The target was a putative redox protein, a regulator of disulfide bond formation, from Clostridia.

Target sequence: MRITVKHAGGMAFEGMGHSGESVKISSSTAVSEHLGASPMELVLMGVAGCSGIDIVSILEKMRVNYEKFEIYVDGQRAEEHPKVFTDIQVVYQFWGNDLPEEKISRAIELSFNKYCSVIHTVNKVAQVSYKYEVHSQNS

Starting nanobody, numbered sequentially along the chain: QVQLQESGGGLVQAGGSLRLSCAASGNTSGISRMGWYRQAPGKEREFVAGIGKYLTNYADSVKGRFTISRDNAKNTVYLQMNSLKPEDTAVYYCAAREFLKPWSYWGQGTQVTVSS

The two are predicted to dock like this:
Amino acid sequence: MRITVKHAGGMAFEGMGHSGESVKISSSTAVSEHLGASPMELVLMGVAGCSGIDIVSILEKMRVNYEKFEIYVDGQRAEEHPKVFTDIQVVYQFWGNDLPEEKISRAIELSFNKYCSVIHTVNKVAQVSYKYEVHSQNS
Amino acid sequence: QVQLQESGGGLVQAGGSLRLSCAASGNTSGISRMGWYRQAPGKEREFVAGIGKYLTNYADSVKGRFTISRDNAKNTVYLQMNSLKPEDTAVYYCAAREFLKPWSYWGQGTQVTVSS
Repeated sequence: MRITVKHAGGMAFEGMGHSGESVKISSSTAVSEHLGASPMELVLMGVAGCSGIDIVSILEKMRVNYEKFEIYVDGQRAEEHPKVFTDIQVVYQFWGNDLPEEKISRAIELSFNKYCSVIHTVNKVAQVSYKYEVHSQNS
Repeated sequence: QVQLQESGGGLVQAGGSLRLSCAASGNTSGISRMGWYRQAPGKEREFVAGIGKYLTNYADSVKGRFTISRDNAKNTVYLQMNSLKPEDTAVYYCAAREFLKPWSYWGQGTQVTVSS
């Protein structure tokens, strides 16, 4: 696997994947016309995206229908350089009616514990945990 | 409801060694990292060393001279301080934090004095 990341002036870079779609990368202090996600934000986005794709695929095979699916990822970094992640928590959130929590929990467990290569790459340094929330449309 | 008790401070000559201990008690089940900070007179408190399940990390000023370790059965963290310098003179504080939380549990501190 090879990707290309090009310097785009200042503290900005642009990464290209196989699809031809680009990702803007910048420091948190980049000028507004070059604003993109920071490198450490991209690591967290990779955690969410990798596990999210797994979970969607698994739930589709299980015939689980949800109205909305969101993932929050929180990370805490070490005090000294290179300020690596020490703690990462993934929060999987589902909205729908009569959602089968056991199937949702199973799908998350399979991705988190077995299939998500990004989680298993970063969990050699950071303590990575998860939780999930299932929200009903009925109150 | 987490209490931290330091021990092992004292007076030592330059080039010498000390070992600090920090025993944690109370409801420690939520603690993900423990570590050491220090504060010299007239200076801000600074990070020294931290230890968790996967990562052990050190301030650059102590790397190679200090070693943090832990005994999970005793909920105790140790700081082995070798090749001590007068610049290491400070009050050393044990600290702990819960997962994704700031360092919020602190010991009372133990004085380390390194004479030339």

All structures and outcomes here were computed, and none was tested by experiment.

## Round 1: S32T/F99S

S32T/F99S added a methyl group in the binder's CDR1 and removed an aromatic ring from CDR3. The starting design, which served as the template, could not be placed reliably on the target, so neither old residue had known contacts. The variant ranked worse and was dropped. Its placement was also uncertain, leaving no structural explanation.

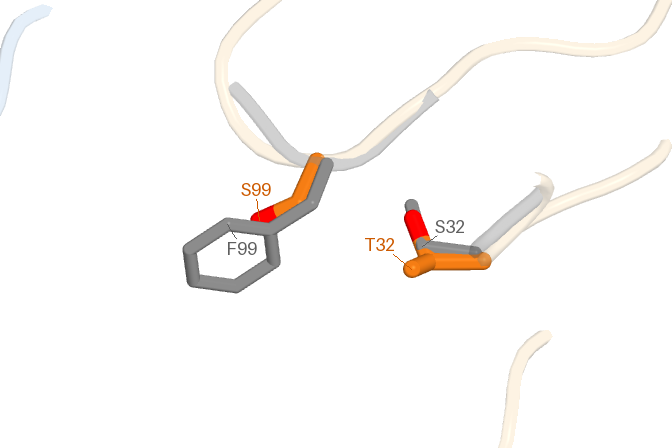
S32T/F99S, with old side chains gray and new ones orange; target residues are blue in close-ups, but none was near enough here. In every panel, a dashed line is a polar contact in that particular model; some don't hold up in repeat predictions, and the text doesn't count them.

## Round 2: R97Y/F99R

R97Y/F99R exchanged the positions of a positive charge and an aromatic ring in CDR3, again with no known contacts. The predicted effect was negative, and the template stayed. No dependable pose emerged, and the mutations could not be judged separately.

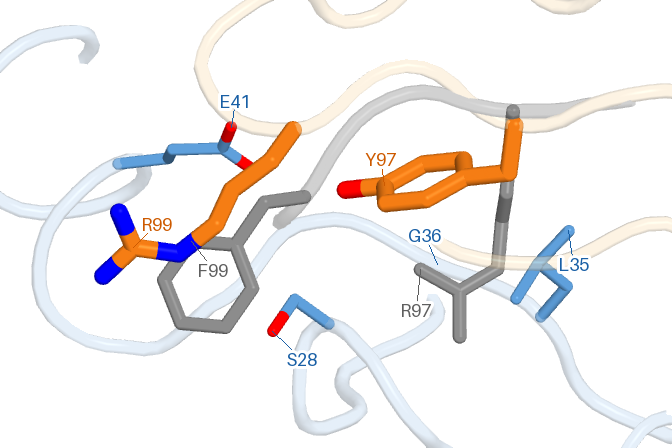
R97Y/F99R near target S28, L35, G36 and E41, with the old binder overlaid on the new pose.

## Round 3: L100Y

L100Y put a larger, aromatic side chain in place of a CDR3 leucine whose partners were unknown. It was expected to reduce affinity and was discarded. The binding mode remained unresolved, so the reason was unclear.

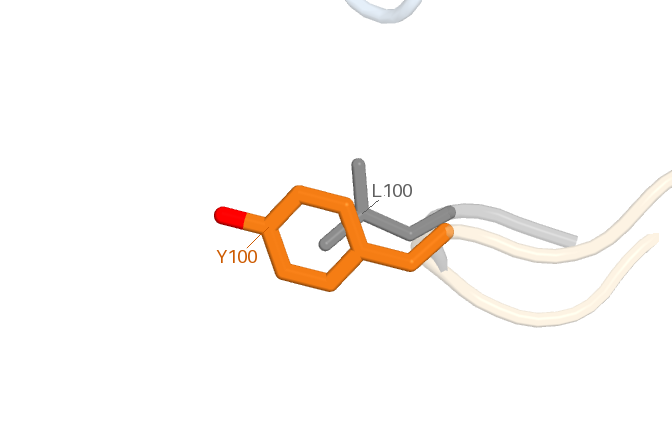
L100Y, with no target residue close enough to draw.

## Round 4: Y54K

Y54K replaced a CDR2 tyrosine, also without assigned contacts, with a flexible, positively charged lysine. This was predicted to boost binding and became the template. The binder now had a credible pose, in which K54 hydrogen-bonded to the backbone of target N123 and lay against A126 and Q127. Lysine probably suited this helix end, since its amine can reach an exposed carbonyl while its carbon chain packs alongside.

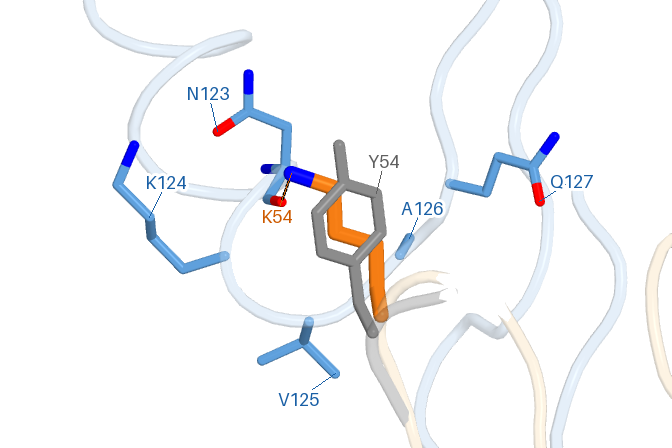
Y54K beside target N123 through Q127.

## Round 5: L55H

L55H introduced a polar ring in CDR2, where leucine rested on target V84. The predicted effect was neutral, so leucine stayed. H55 touched target V84, T86 and V125, and binder R33 gained a salt bridge to D87, but binder R97 lost its bonds to T86 and D87. These gains and losses may have cancelled.

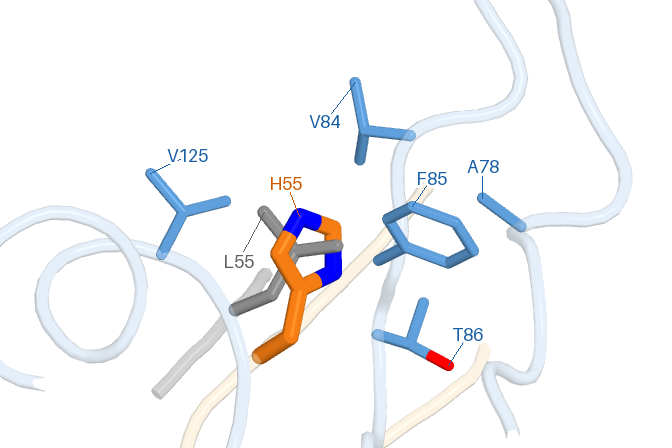
L55H with target A78, V84, F85, T86 and V125.

## Round 6: S32N

S32N lengthened a CDR1 serine that only grazed target D87 and Q127. The variant ranked better and was carried forward. N32 hydrogen-bonded to target D87, suggesting that the amide reached a carboxylate the shorter serine could not. Binder R97 also moved from target T86 and D87 to pack on Q76 and form a salt bridge with E79, which may have contributed.

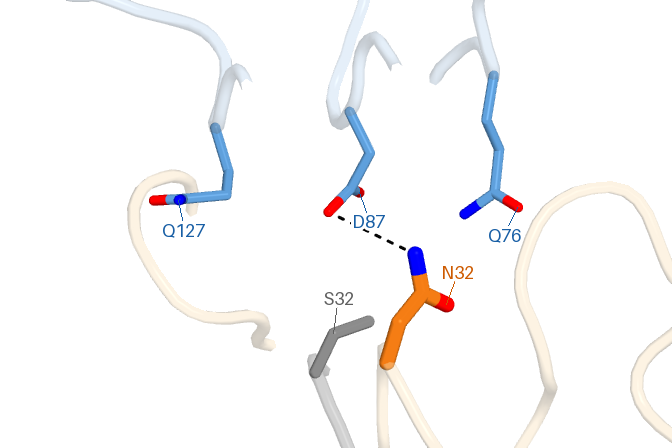
S32N with target Q76, D87 and Q127.

## Round 7: N32H/W103H

N32H/W103H altered two binder contacts: N32 hydrogen-bonded to target D87, while W103 in CDR3 both packed against and hydrogen-bonded to E79. The pair was predicted to diminish binding sharply and was rejected. The pose became unreliable. Histidine may have matched neither the amide's geometry nor the tryptophan's broad surface, but either mutation could have been responsible.

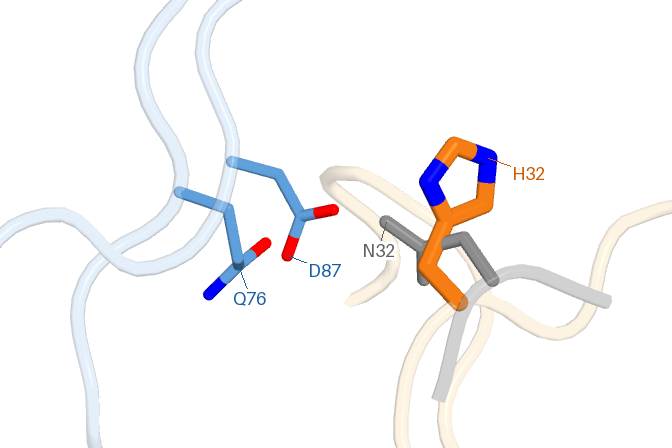
N32H near target Q76 and D87.

## Round 8: Y58W

Y58W enlarged a CDR2 ring that just brushed target E80. Expected affinity was about the same, and the template was retained. W58 made equally little contact, so the extra surface apparently found nothing to cover.

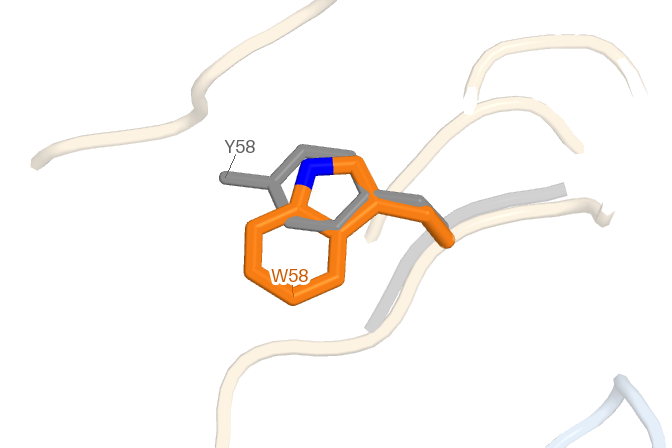
Y58W, with no target residue within drawing range.

## Round 9: Y58M/L100A

Y58M/L100A changed that same peripheral tyrosine and shortened binder L100, which packed on target D74 and Q76 and hydrogen-bonded to Q76 through its own backbone. The predicted effect was negative, so neither was kept. M58 gained a backbone hydrogen bond to target E80, while A100 retained the backbone bond but lost the packing. That loss was a plausible cause, though the pairing left it unproven.

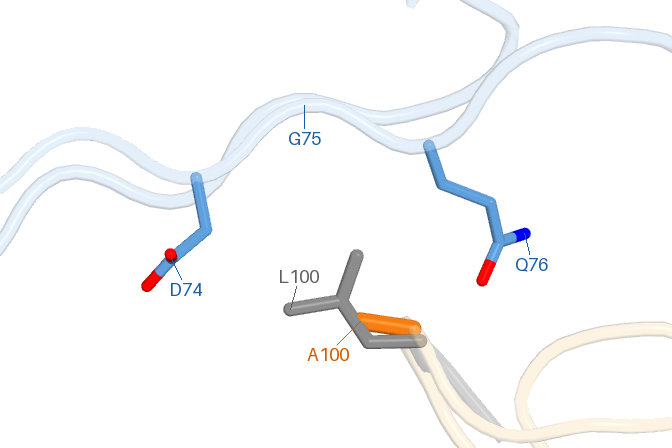
L100A with target D74, G75 and Q76.

## Round 10: R97I

R97I placed a branched hydrocarbon in CDR3, where arginine packed on target Q76 and paired with E79. It ranked far worse and was discarded. The model no longer settled on a pose, probably because isoleucine had neither the reach nor the polar tip for this patch.

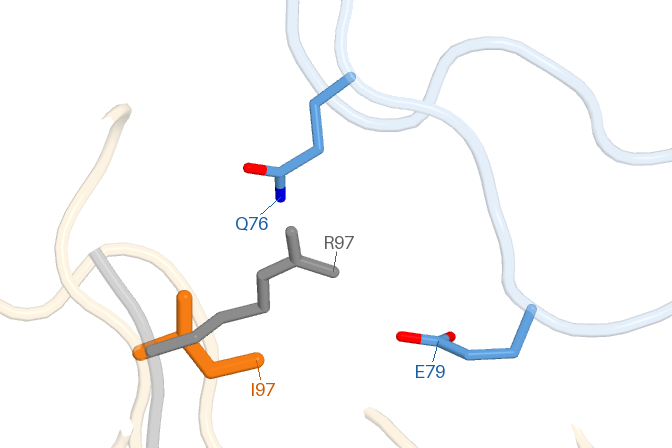
R97I overlaid on the earlier pose, beside target Q76 and E79.

## Round 11: K54S/N57R

K54S/N57R changed two CDR2 residues. K54 engaged target N123, A126 and Q127, while N57 hydrogen-bonded to E79 and E80 and packed on E80. The combination was expected to reduce affinity greatly, and the template stood. No trustworthy pose remained. Serine may have been too short, arginine too bulky despite the nearby acids, or both.

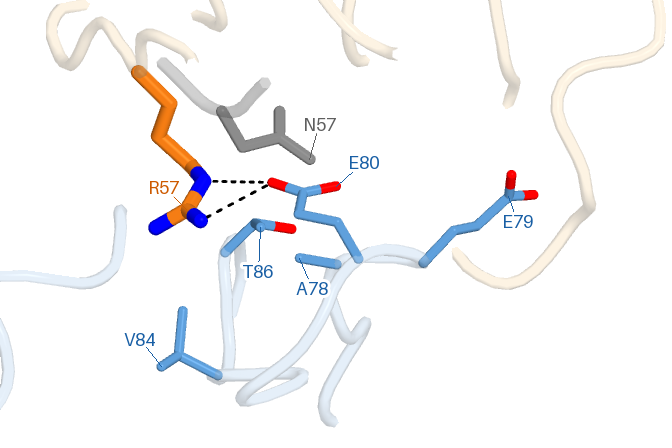
N57R with target A78, E79, E80, V84 and T86.

## Round 12: R33T

R33T shortened a CDR1 arginine that lay on target T86 and formed a salt bridge with D87. The predicted effect was strongly negative, so arginine stayed. The variant could not be docked with confidence, suggesting that the long, charged side chain helped position the binder on this strand.

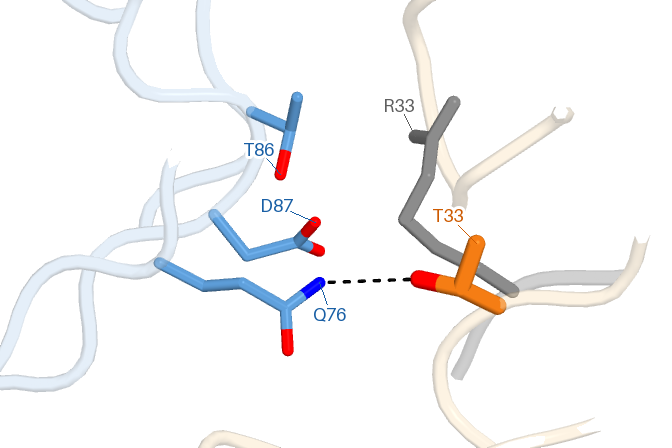
R33T near target Q76, T86 and D87.

## Round 13: N57D

N57D put a negative charge on the binder residue that hydrogen-bonded to target E79 and E80. It ranked about level with the template and was not adopted. D57 packed on target A78 and bonded to the E79 backbone, while binder Y37 and F47 picked up contacts with E79 and E80, respectively. The asparagine's particular bonds therefore seemed replaceable.

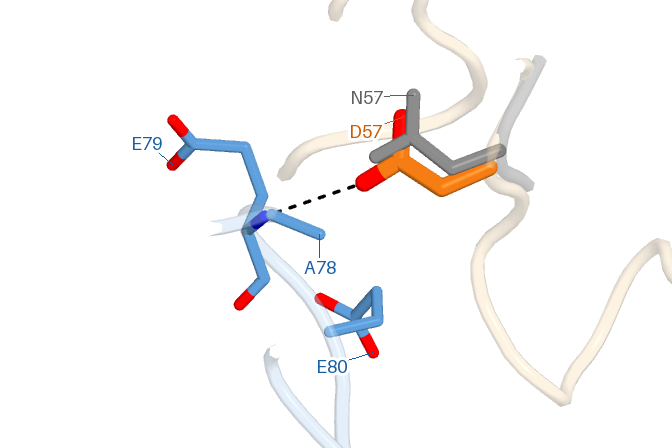
N57D with target A78, E79 and E80.

## Round 14: L55H/R97K

L55H/R97K changed binder L55, now only loosely touching target V84, F85, T86 and V125, and R97, which packed on Q76 and paired with E79. Together they were expected to enhance affinity, and both entered the template. H55 packed on target T86, and K97 hydrogen-bonded to Q76 without the salt bridge. L55H alone had been neutral, hinting that lysine mattered, but that test used an earlier template.

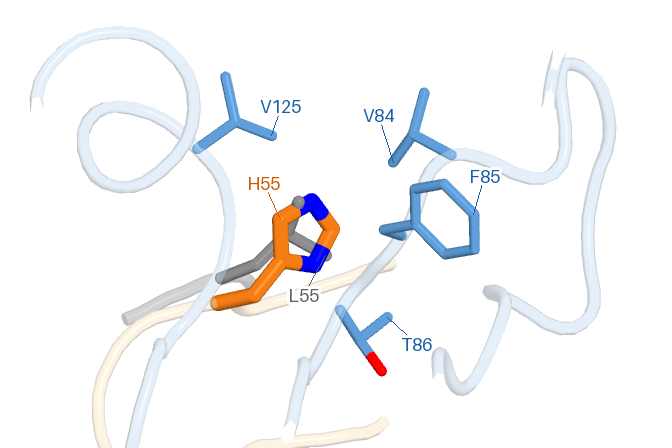
L55H with target V84, F85, T86 and V125.

## Round 15: N57G

N57G removed a binder side chain that packed on target A78 and E80 and hydrogen-bonded to E79 and E80. The predicted effect was positive, and glycine was carried forward. G57 scarcely met the target, but its neighbors gained: framework F47 packed on target E80, H55 hydrogen-bonded to E80, and K54 reached V125. Extra room or flexibility probably let them settle in, outweighing the lost bonds, including the salt bridge from binder R33 to target D87.

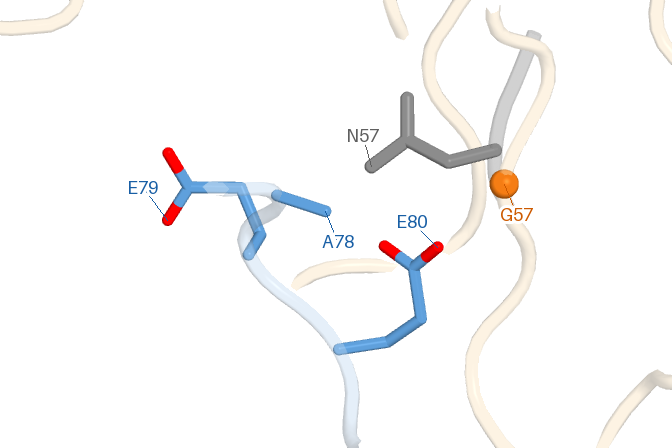
N57G beside target A78, E79 and E80.

## Round 16: F99Y

F99Y added a hydroxyl to the CDR3 ring lying across target D74, Q76, D87 and Q89. It ranked worse, so phenylalanine remained. Y99 kept that packing and added hydrogen bonds to the target backbone at D74 and Q89. The contacts did not explain the result, although stripping water from a hydroxyl can cost more than its new bonds repay.

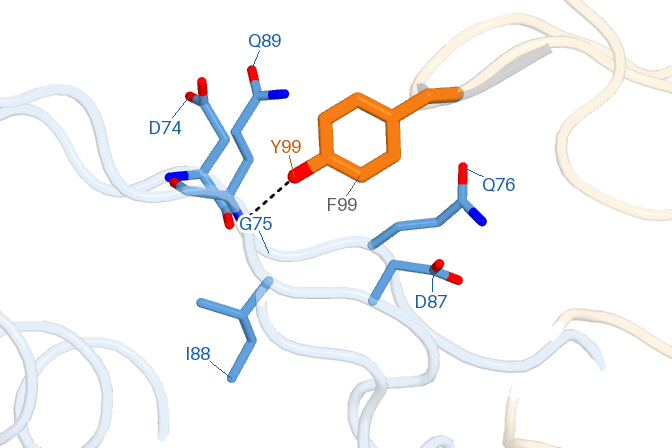
F99Y among target D74, G75, Q76, D87, I88 and Q89.

## Round 17: G57I

G57I introduced a bulky, branched side chain where the binder's glycine barely reached target E80. It was predicted to diminish binding severely and was rejected. I57 packed on target A78 and E80, but binder H55 traded its E80 bond for one to the V125 backbone, and R33 left T86. Binder D60 also came near the like-charged target E80. The added bulk seemed to disturb the surrounding fit.

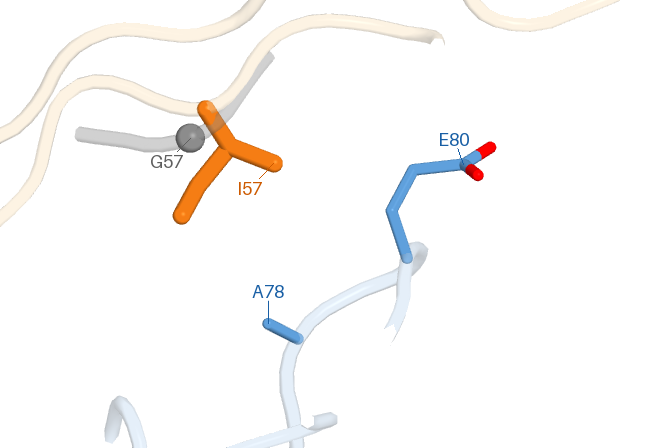
G57I with target A78 and E80.

## Round 18: Y58W/L100R

Y58W/L100R changed binder Y58, still grazing target E80, and L100, which packed on D74 and Q76 with a backbone bond to Q76. The pair was expected to reduce affinity and was dropped. W58 stayed peripheral, while R100 kept the leucine's contacts, touched target G75 and formed a salt bridge with D74. Since Y58W had been neutral in an earlier template, arginine was the likelier cause, though its contacts did not show why.

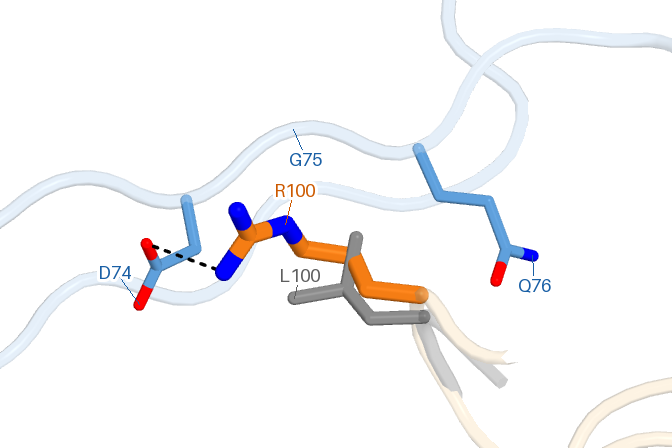
L100R with target D74, G75 and Q76.

## What the predictions favored

The best design was the round 15 template, carrying S32N/Y54K/L55H/N57G/R97K. It ranked far better than the start and had a confidently predicted interface.

Final sequence: QVQLQESGGGLVQAGGSLRLSCAASGNTSGINRMGWYRQAPGKEREFVAGIGKKHTGYADSVKGRFTISRDNAKNTVYLQMNSLKPEDTAVYYCAAKEFLKPWSYWGQGTQVTVSS

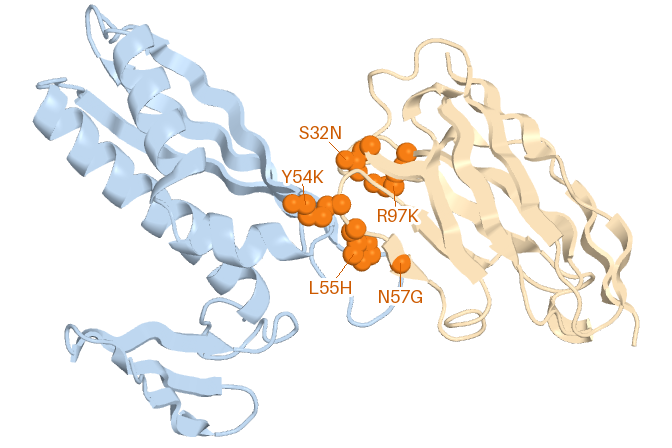
The final complex, with the target pale blue, the binder pale orange and the mutated side chains as orange spheres.

On the target's strands, the predictions favored polar side chains with enough reach: binder N32 bonding to Q76 and D87, K97 bonding to Q76, and R33 lying on T86. Beside them they favored nonpolar packing, with binder F99 across target D74, Q76, D87 and Q89, and L100 on D74 and Q76.

Around the target's helix end, they favored a long, basic residue at binder position 54, spanning N123 to Q127, with binder K53 also on Q127. The acidic target loop at E79 and E80 was met by binder F47, H55 and W103, with glycine at 57 apparently leaving them room. Binder position 58 seemed to contribute little.

The predictions argued against bulk at binder position 57, threonine at 33, isoleucine at 97, a hydroxyl on F99 and, less certainly, replacing L100. An extra hydrogen bond or salt bridge did not reliably improve predicted binding, and how well the neighboring residues fitted appeared to matter more.